# Minibinder mutations against Hathewaya histolytica collagenase

An exposed valine sits amid the strands and polar loops that form this site on the collagenase of Hathewaya histolytica. Every structure and binding outcome here comes from prediction, and nothing has been measured.

Target sequence: GGTISNNKAPIAKVTGPSTGAVGRNIEFSGKDSKDEDGKIVSYDWDFGDGATSRGKNSVHAYKKAGTYNVTLKVTDDKGATATESFTIEIKN

Starting binder, a helical protein of 89 residues: EEEETEEEKEAKRMARAMLRQLRDNPSEDLEAKQELAAALFNFAQDEDDDDVDFDKLEKTLDKQEKEMPEEVKKVKKAVRLDRKRRAAR

Structure prediction before any mutation:
């Protein structure tokens, strides 16, 4: 529920590289995300190339060179959300 | 508080080795390999027993056994020993 005041929105944190190669698996982690008053119950990844994934730790490979905006959205057990985005450069 | 056992260290070492193999050998079955890689990465990154989904890890390993039988057998053995050791504490 939404009955508790939410000064305690979660904090999304992305761990991952800023560069990678086409066709290579890239590891992304939300392990440093936190919620001081509860638990994070959902991790949702958008890799910027149309692909998405769920889970604290994810792996993705890009099919084309380019610059992609990677976004992690975390949701806590009270329904509050937070996002963090960063850019990854993929080279041939 | 908790110390990693030798079985846990070995299983994580083997999981990371398989992650390198999957990274270095791109495949037409990219989705299946990414699913296994995510399970391996989650296992290797885990610091708490409660966060490890051994059933999912073993299931994704089983899906790859036909393509990588020797590698999967080694990782499964190490993972199962770690699982047994954690159940005993």
């Amino acid at each position: 529920g939404g009955t508790i005041s939410n000064n305690k929105a979660p904090i999304a944190k992305v761990t991952g590289p800023s560069t990678g190669a086409v066709g290579r698996n890239i590891e992304f982690s939300g392990k440093d995300s936190k919620d001081e008053d509860g638990k994070i119950v959902s991790y949702d990844w958008d890799f910027g190339d149309g692909a998405t994934s769920r889970g604290k730790n994810s792996v993705h490979a890009y099919k084309k060179a380019g610059t992609y905006n990677v976004t992690l959205k975390v949701t806590d057990d009270k329904g509050a959300t937070a996002t963090e985005s960063f850019t990854i450069e993929i080279k041939n | 508080e908790e110390e990693e056992t030798e079985e846990e260290k070995e299983a994580k070492r083997m999981a990371r080795a398989m992650l390198r193999q999957l990274r270095d050998n791109p495949s037409e079955d990219l989705e299946a390999k990414q699913e296994l890689a995510a399970a391996l990465f989650n296992f290797a990154q885990d610091e708490d027993d409660d966060d490890v989904d051994f059933d999912k890890l073993e299931k994704t390993l089983d899906k790859q056994e036909k393509e990588m039988p020797e590698e999967v057998k080694k990782v499964k053995k190490a993972v199962r020993l770690d699982r047994k050791r954690r159940a005993a504490r």

Each trial mutates the current lead, the best design so far, and is compared with it.

## Trial 1: R to F at position 23, A to S at position 38

Binder R23, in helix 1, lies against target R24 despite their like charges and makes a backbone hydrogen bond to it. Binder A38, in helix 2, grazes target V59. The double mutant ranks far worse and has no reliable placement. Losing the arginine's contacts may outweigh relieving the repulsion, but the serine could also contribute.

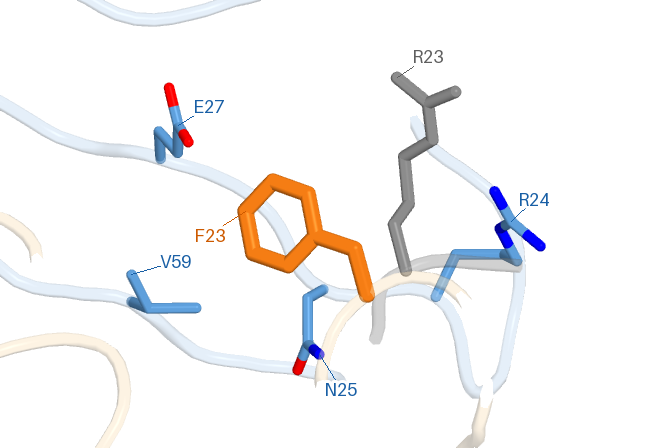
R to F at position 23, with the old side chain gray, the new one orange, and target R24, N25, E27 and V59 blue. Only one of the repeated predictions is pictured each time, with dashes for its possible hydrogen bonds; the text counts only contacts that most of the models share.

## Trial 2: R to A at position 80

Binder R80, in helix 4, has no lasting contact with the target. The ranking is essentially unchanged. Alanine also stays off the interface, which probably explains the indifference, and it is not kept.

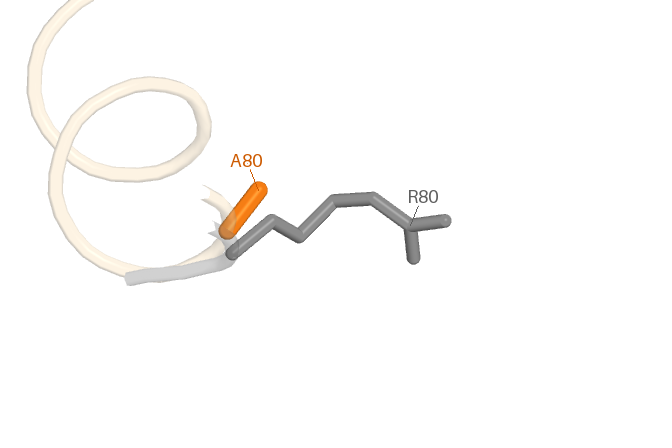
R to A at position 80, with no target residue near enough to draw.

## Trial 3: P to A at position 26

Binder P26, in the loop after helix 1, brushes target G23. The calculation disfavors alanine and finds no dependable bound arrangement. Proline restricts the backbone, so it may contribute more through loop shape than through contact.

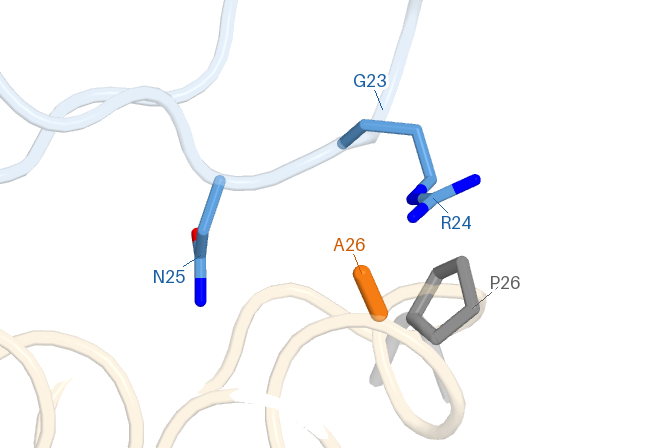
P to A at position 26, near target G23, R24 and N25.

## Trial 4: L to F at position 19, F to V at position 41

Binder L19, in helix 1, just reaches target E27, while F41, in helix 2, spreads across target E27, F28, S29, N57 and V59. By the model, this variant is far less likely to bind, and its placement is uncertain. Valine probably cannot cover the strands as the ring does, though added bulk at position 19 may also hurt.

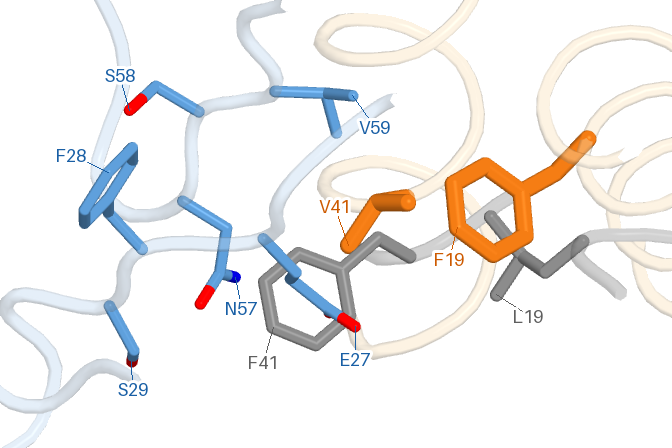
F to V at position 41 and L to F at position 19, with target E27, F28, N57 and V59.

## Trial 5: D to Q at position 24

Binder loop residue D24 forms a salt bridge with target R24. The mutant is expected to be a weaker binder. No convincing complex emerges, plausibly because neutral glutamine cannot supply the charge pairing.

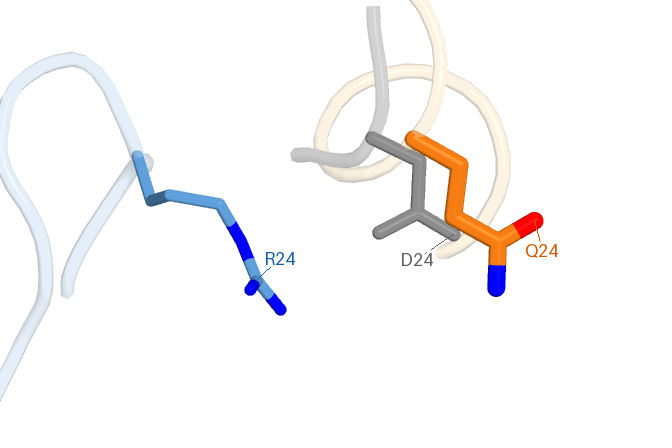
D to Q at position 24, beside target R24.

## Trial 6: L to V at positions 19 and 22

In helix 1, binder L19 and L22 lightly touch target E27 and N25, respectively. The pair of valines is strongly disfavored by the calculation, leaving the binding mode unresolved. Such light contacts explain little, but valine is shorter and less suited to helices, so it may unsettle the fold.

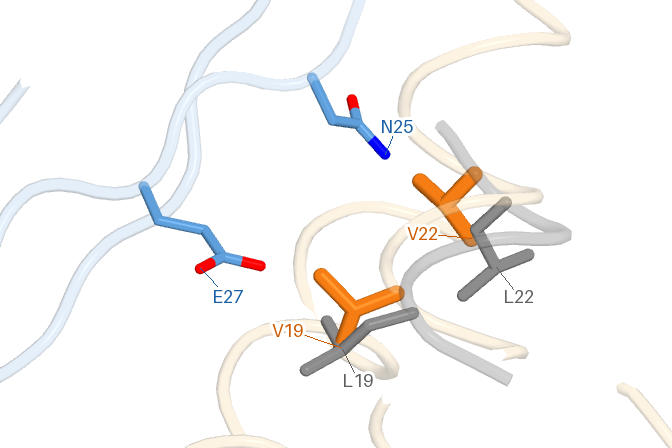
L to V at positions 19 and 22, overlaid on the earlier pose near target N25 and E27.

## Trial 7: Q to N at position 45

Binder Q45, in the loop after helix 2, rests against target N57. Asparagine ranks worse, and the binder cannot be placed with confidence. The amide survives on a side chain one carbon shorter, suggesting that reach matters.

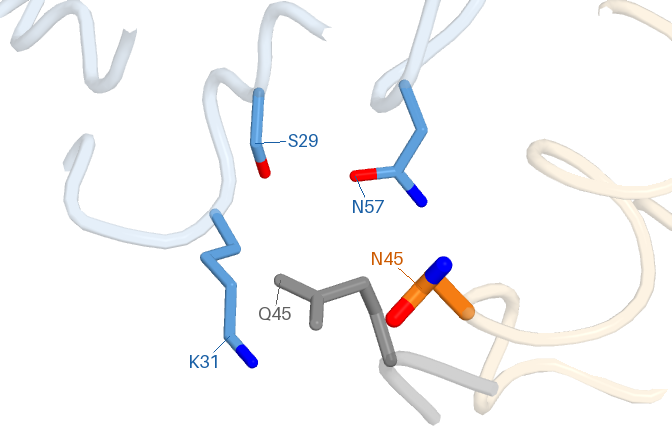
Q to N at position 45, with target S29, K31 and N57.

## Trial 8: A to S at position 38, F to H at position 41

Binder A38 skims target V59, and F41 covers that valine and the neighboring strand surface. A much weaker binder is expected, with no trustworthy pose. Histidine is smaller and more polar than phenylalanine and may cover this patch poorly, although the serine's share is unknown.

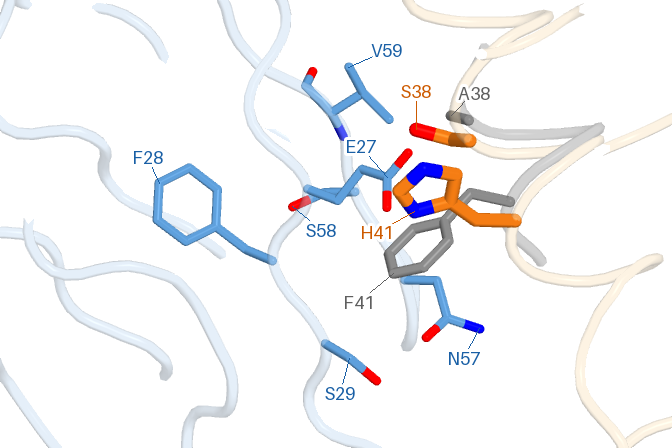
F to H at position 41 and A to S at position 38, overlaid on the earlier pose near target E27, F28, N57 and V59.

## Trial 9: A to G at position 37

Binder A37, in helix 2, sits against target V59. Glycine is favored by the calculation, and this variant becomes the current lead.

G37 only grazes target N25 and V59. However, binder K33 now hydrogen bonds to the backbone of target G23, lies against target N25 and makes a backbone hydrogen bond to it. Removing the methyl group may let the helix settle closer, repaying glycine's usual cost in helix stability.

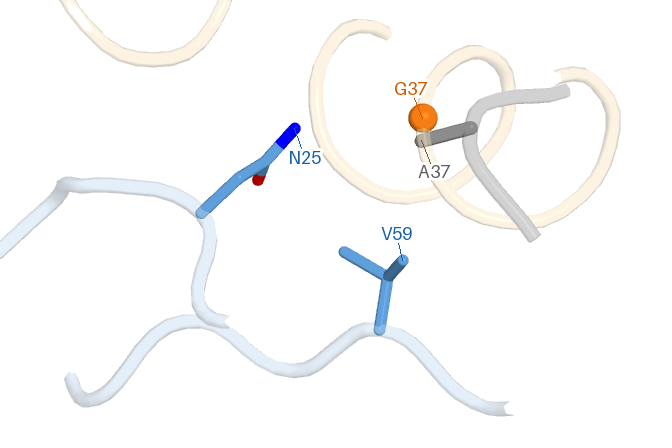
A to G at position 37, with target N25 and V59.

## Trial 10: Q to A at position 34, A to E at position 38

In helix 2, binder Q34 contacts target H60 and hydrogen bonds to the backbone of target A61, while A38 now rests on target V59. The model rates this variant more likely to bind, and both mutations carry forward.

A34 meets target V59, and E38 lies along target S58 and V59, hydrogen bonding to the valine's backbone. A carboxylate can accept a bond from an exposed strand amide, which may anchor the helix, but this trial isolates neither mutation.

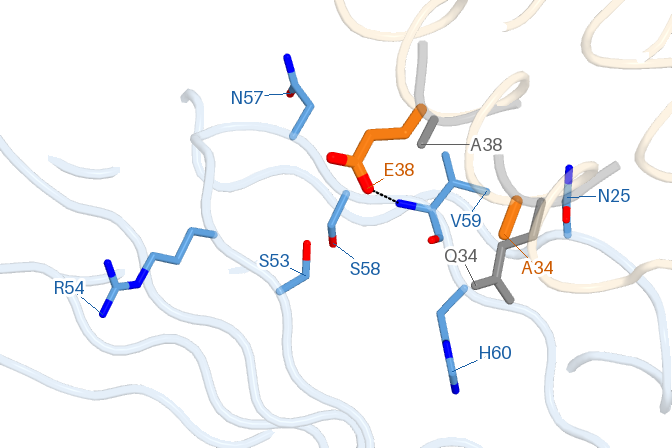
Q to A at position 34 and A to E at position 38, with target S58, V59 and H60.

## Trial 11: D to S at position 24, Q to N at position 45

In the current lead, binder D24 only brushes target R24, and Q45 skims target S29, K31 and N57. The combination ranks worse. S24 keeps a light touch on target R24, N45 loses steady contact, and binder R23 gains a salt bridge with target E27. That bridge apparently cannot offset the lost charge, the shorter reach, or both.

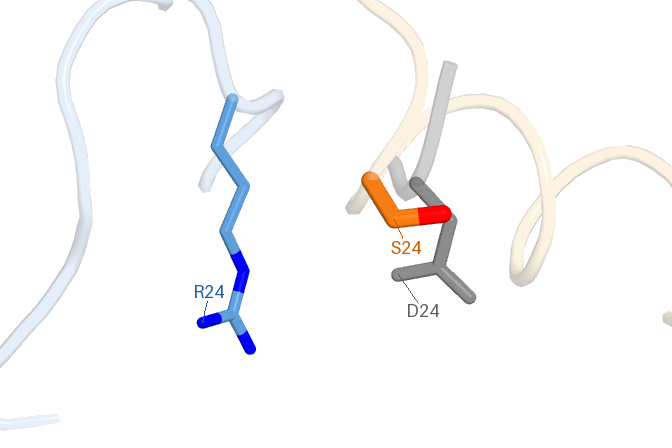
D to S at position 24, beside target R24.

## Trial 12: A to N at position 34, E to V at position 38

Binder A34 and E38 both lean on target V59, with E38 also bonding to its backbone and touching target S58. The calculation heavily disfavors this pair and yields no reliable complex. Valine's side chain cannot make the hydrogen bond, and polar asparagine may suit the target valine poorly. Either could be responsible.

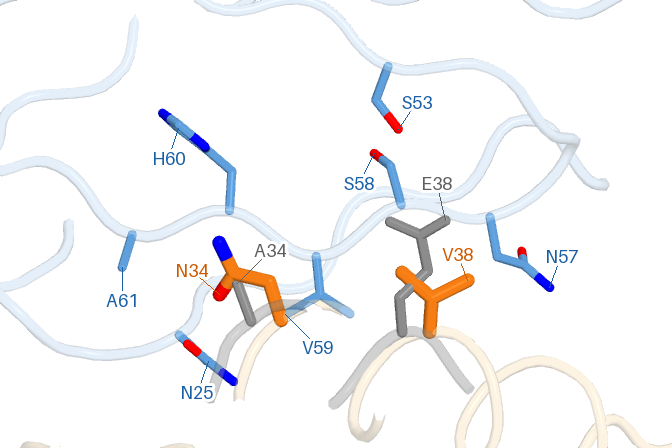
E to V at position 38 and A to N at position 34, with target S58, V59 and H60.

## Trial 13: L to N at position 30, E to D at position 47

Binder L30, in helix 2, nestles against target G23 and K63, whereas loop residue E47 has no stable target contact. Binding is far less likely, by the model. N30 merely grazes target G23 and A61, and D47 stays clear, though binder N42 gains contact with target N57. Lost nonpolar packing at position 30 is the likelier cause, but it is not tested alone.

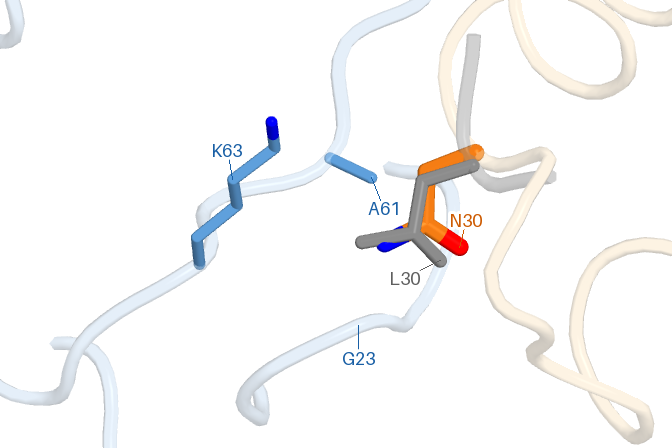
L to N at position 30, with target G23, A61 and K63.

## Trial 14: A to G at position 34

Binder A34 presses against target V59. With glycine, the design is expected to be a weaker binder. G34 only brushes target N25 and V59, so the methyl group here seems to fill useful space, unlike the one at position 37. It may also steady the helix.

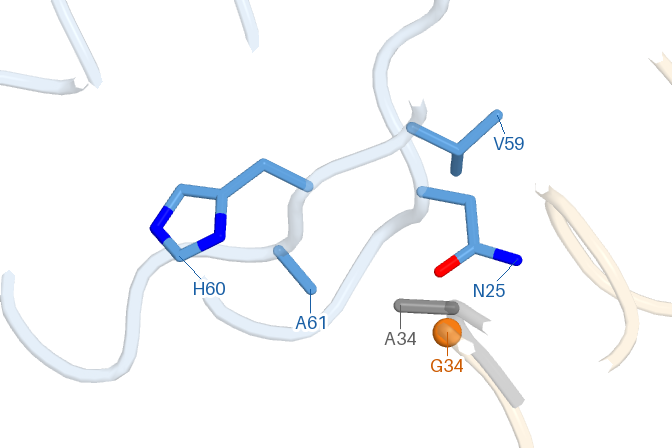
A to G at position 34, with target N25, V59, H60 and A61.

## Trial 15: N to F at position 25, T to A at position 60

Neither binder N25, in a loop, nor T60, in helix 3, touches the target consistently. The variant ranks far better and becomes the current lead.

F25 just reaches target G23, A60 stays off the interface, and binder R23 gains a backbone-to-backbone hydrogen bond with target N25. The loop may adopt a more suitable shape, or alanine may stabilize helix 3. The contacts do not fully explain so large a gain, and neither mutation can take sole credit.

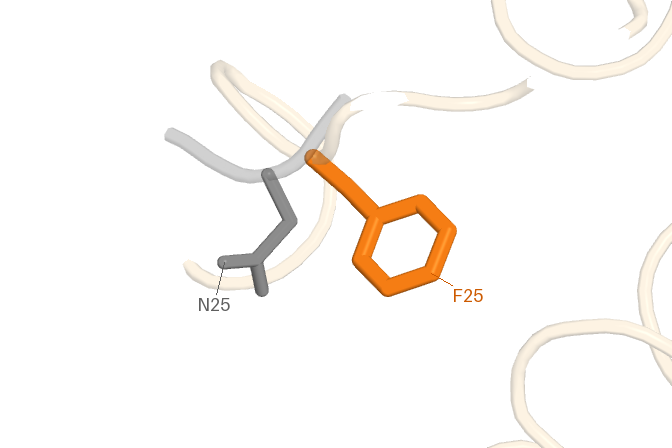
N to F at position 25, with no target residue near enough to draw.

## Trial 16: Q to E at position 45, K to E at position 73

Binder Q45 now lightly touches target N57, and K73, in helix 4, has no persistent target contact. By the model, binding is about equally likely, and the current lead stays. Neither glutamate engages the target steadily, suggesting that the light contact at position 45 is dispensable in this design.

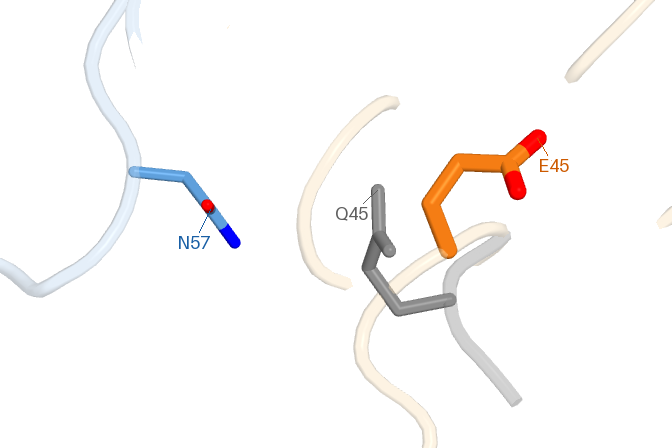
Q to E at position 45, near target N57.

## Trial 17: D to G at position 46

Binder loop residue D46 makes no regular contact with the target. The calculation shows no clear preference, so glycine is not kept. It makes no steady contact either, and the loop appears to tolerate the added flexibility.

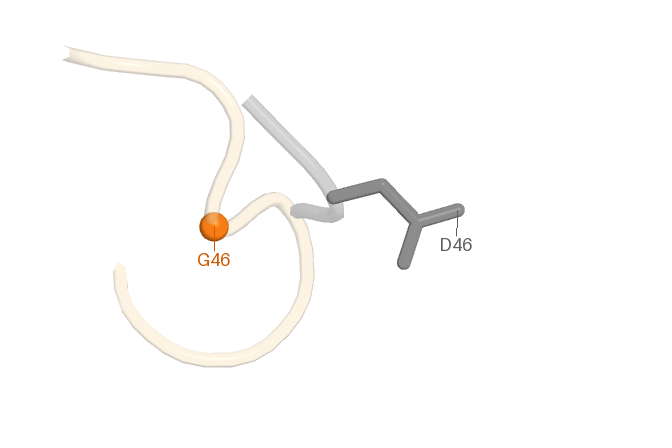
D to G at position 46, with no target residue near enough to draw.

## The final design and what the target wants

The best design comes from trial 15 and ranks far better than the start, with a confidently predicted interface. It carries N to F at position 25, Q to A at position 34, A to G at position 37, A to E at position 38 and T to A at position 60.

Final sequence: EEEETEEEKEAKRMARAMLRQLRDFPSEDLEAKAELGEALFNFAQDEDDDDVDFDKLEKALDKQEKEMPEEVKKVKKAVRLDRKRRAAR

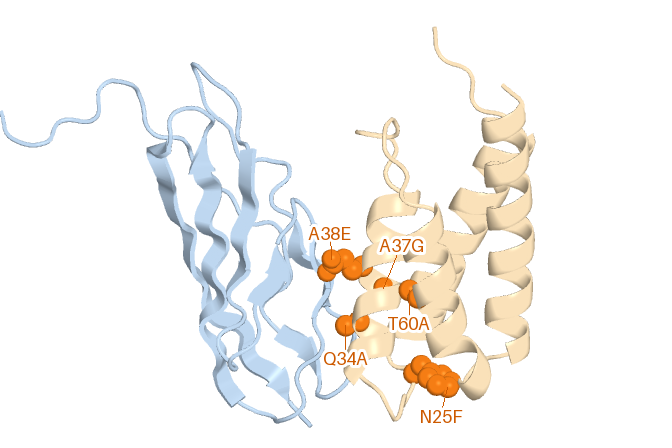
The final complex, with the target pale blue, the binder pale orange and the mutated side chains as orange spheres.

The predictions favor a helix fitted closely around target V59, with alanine at binder position 34, glycine at 37, a backbone-bonding glutamate at 38 and phenylalanine at 41 covering target E27, N57 and V59. Beside these, binder N42 hydrogen bonds to target N57.

At the target's loops, they favor a nonpolar binder L30 against target G23, A61 and K63, and an acidic D24 opposite target R24. Binder R23 and K33 add backbone hydrogen bonds to target N25, and binder F25 and A60 are favored as a pair.

The calculation argues against removing the charge at binder position 24, the proline at 26 or the methyl at 34, and against shortening Q45. It also disfavors variants with smaller or more polar residues at 30 or 41, or with valine at 38 or at 19 and 22, although that evidence comes only from paired mutations.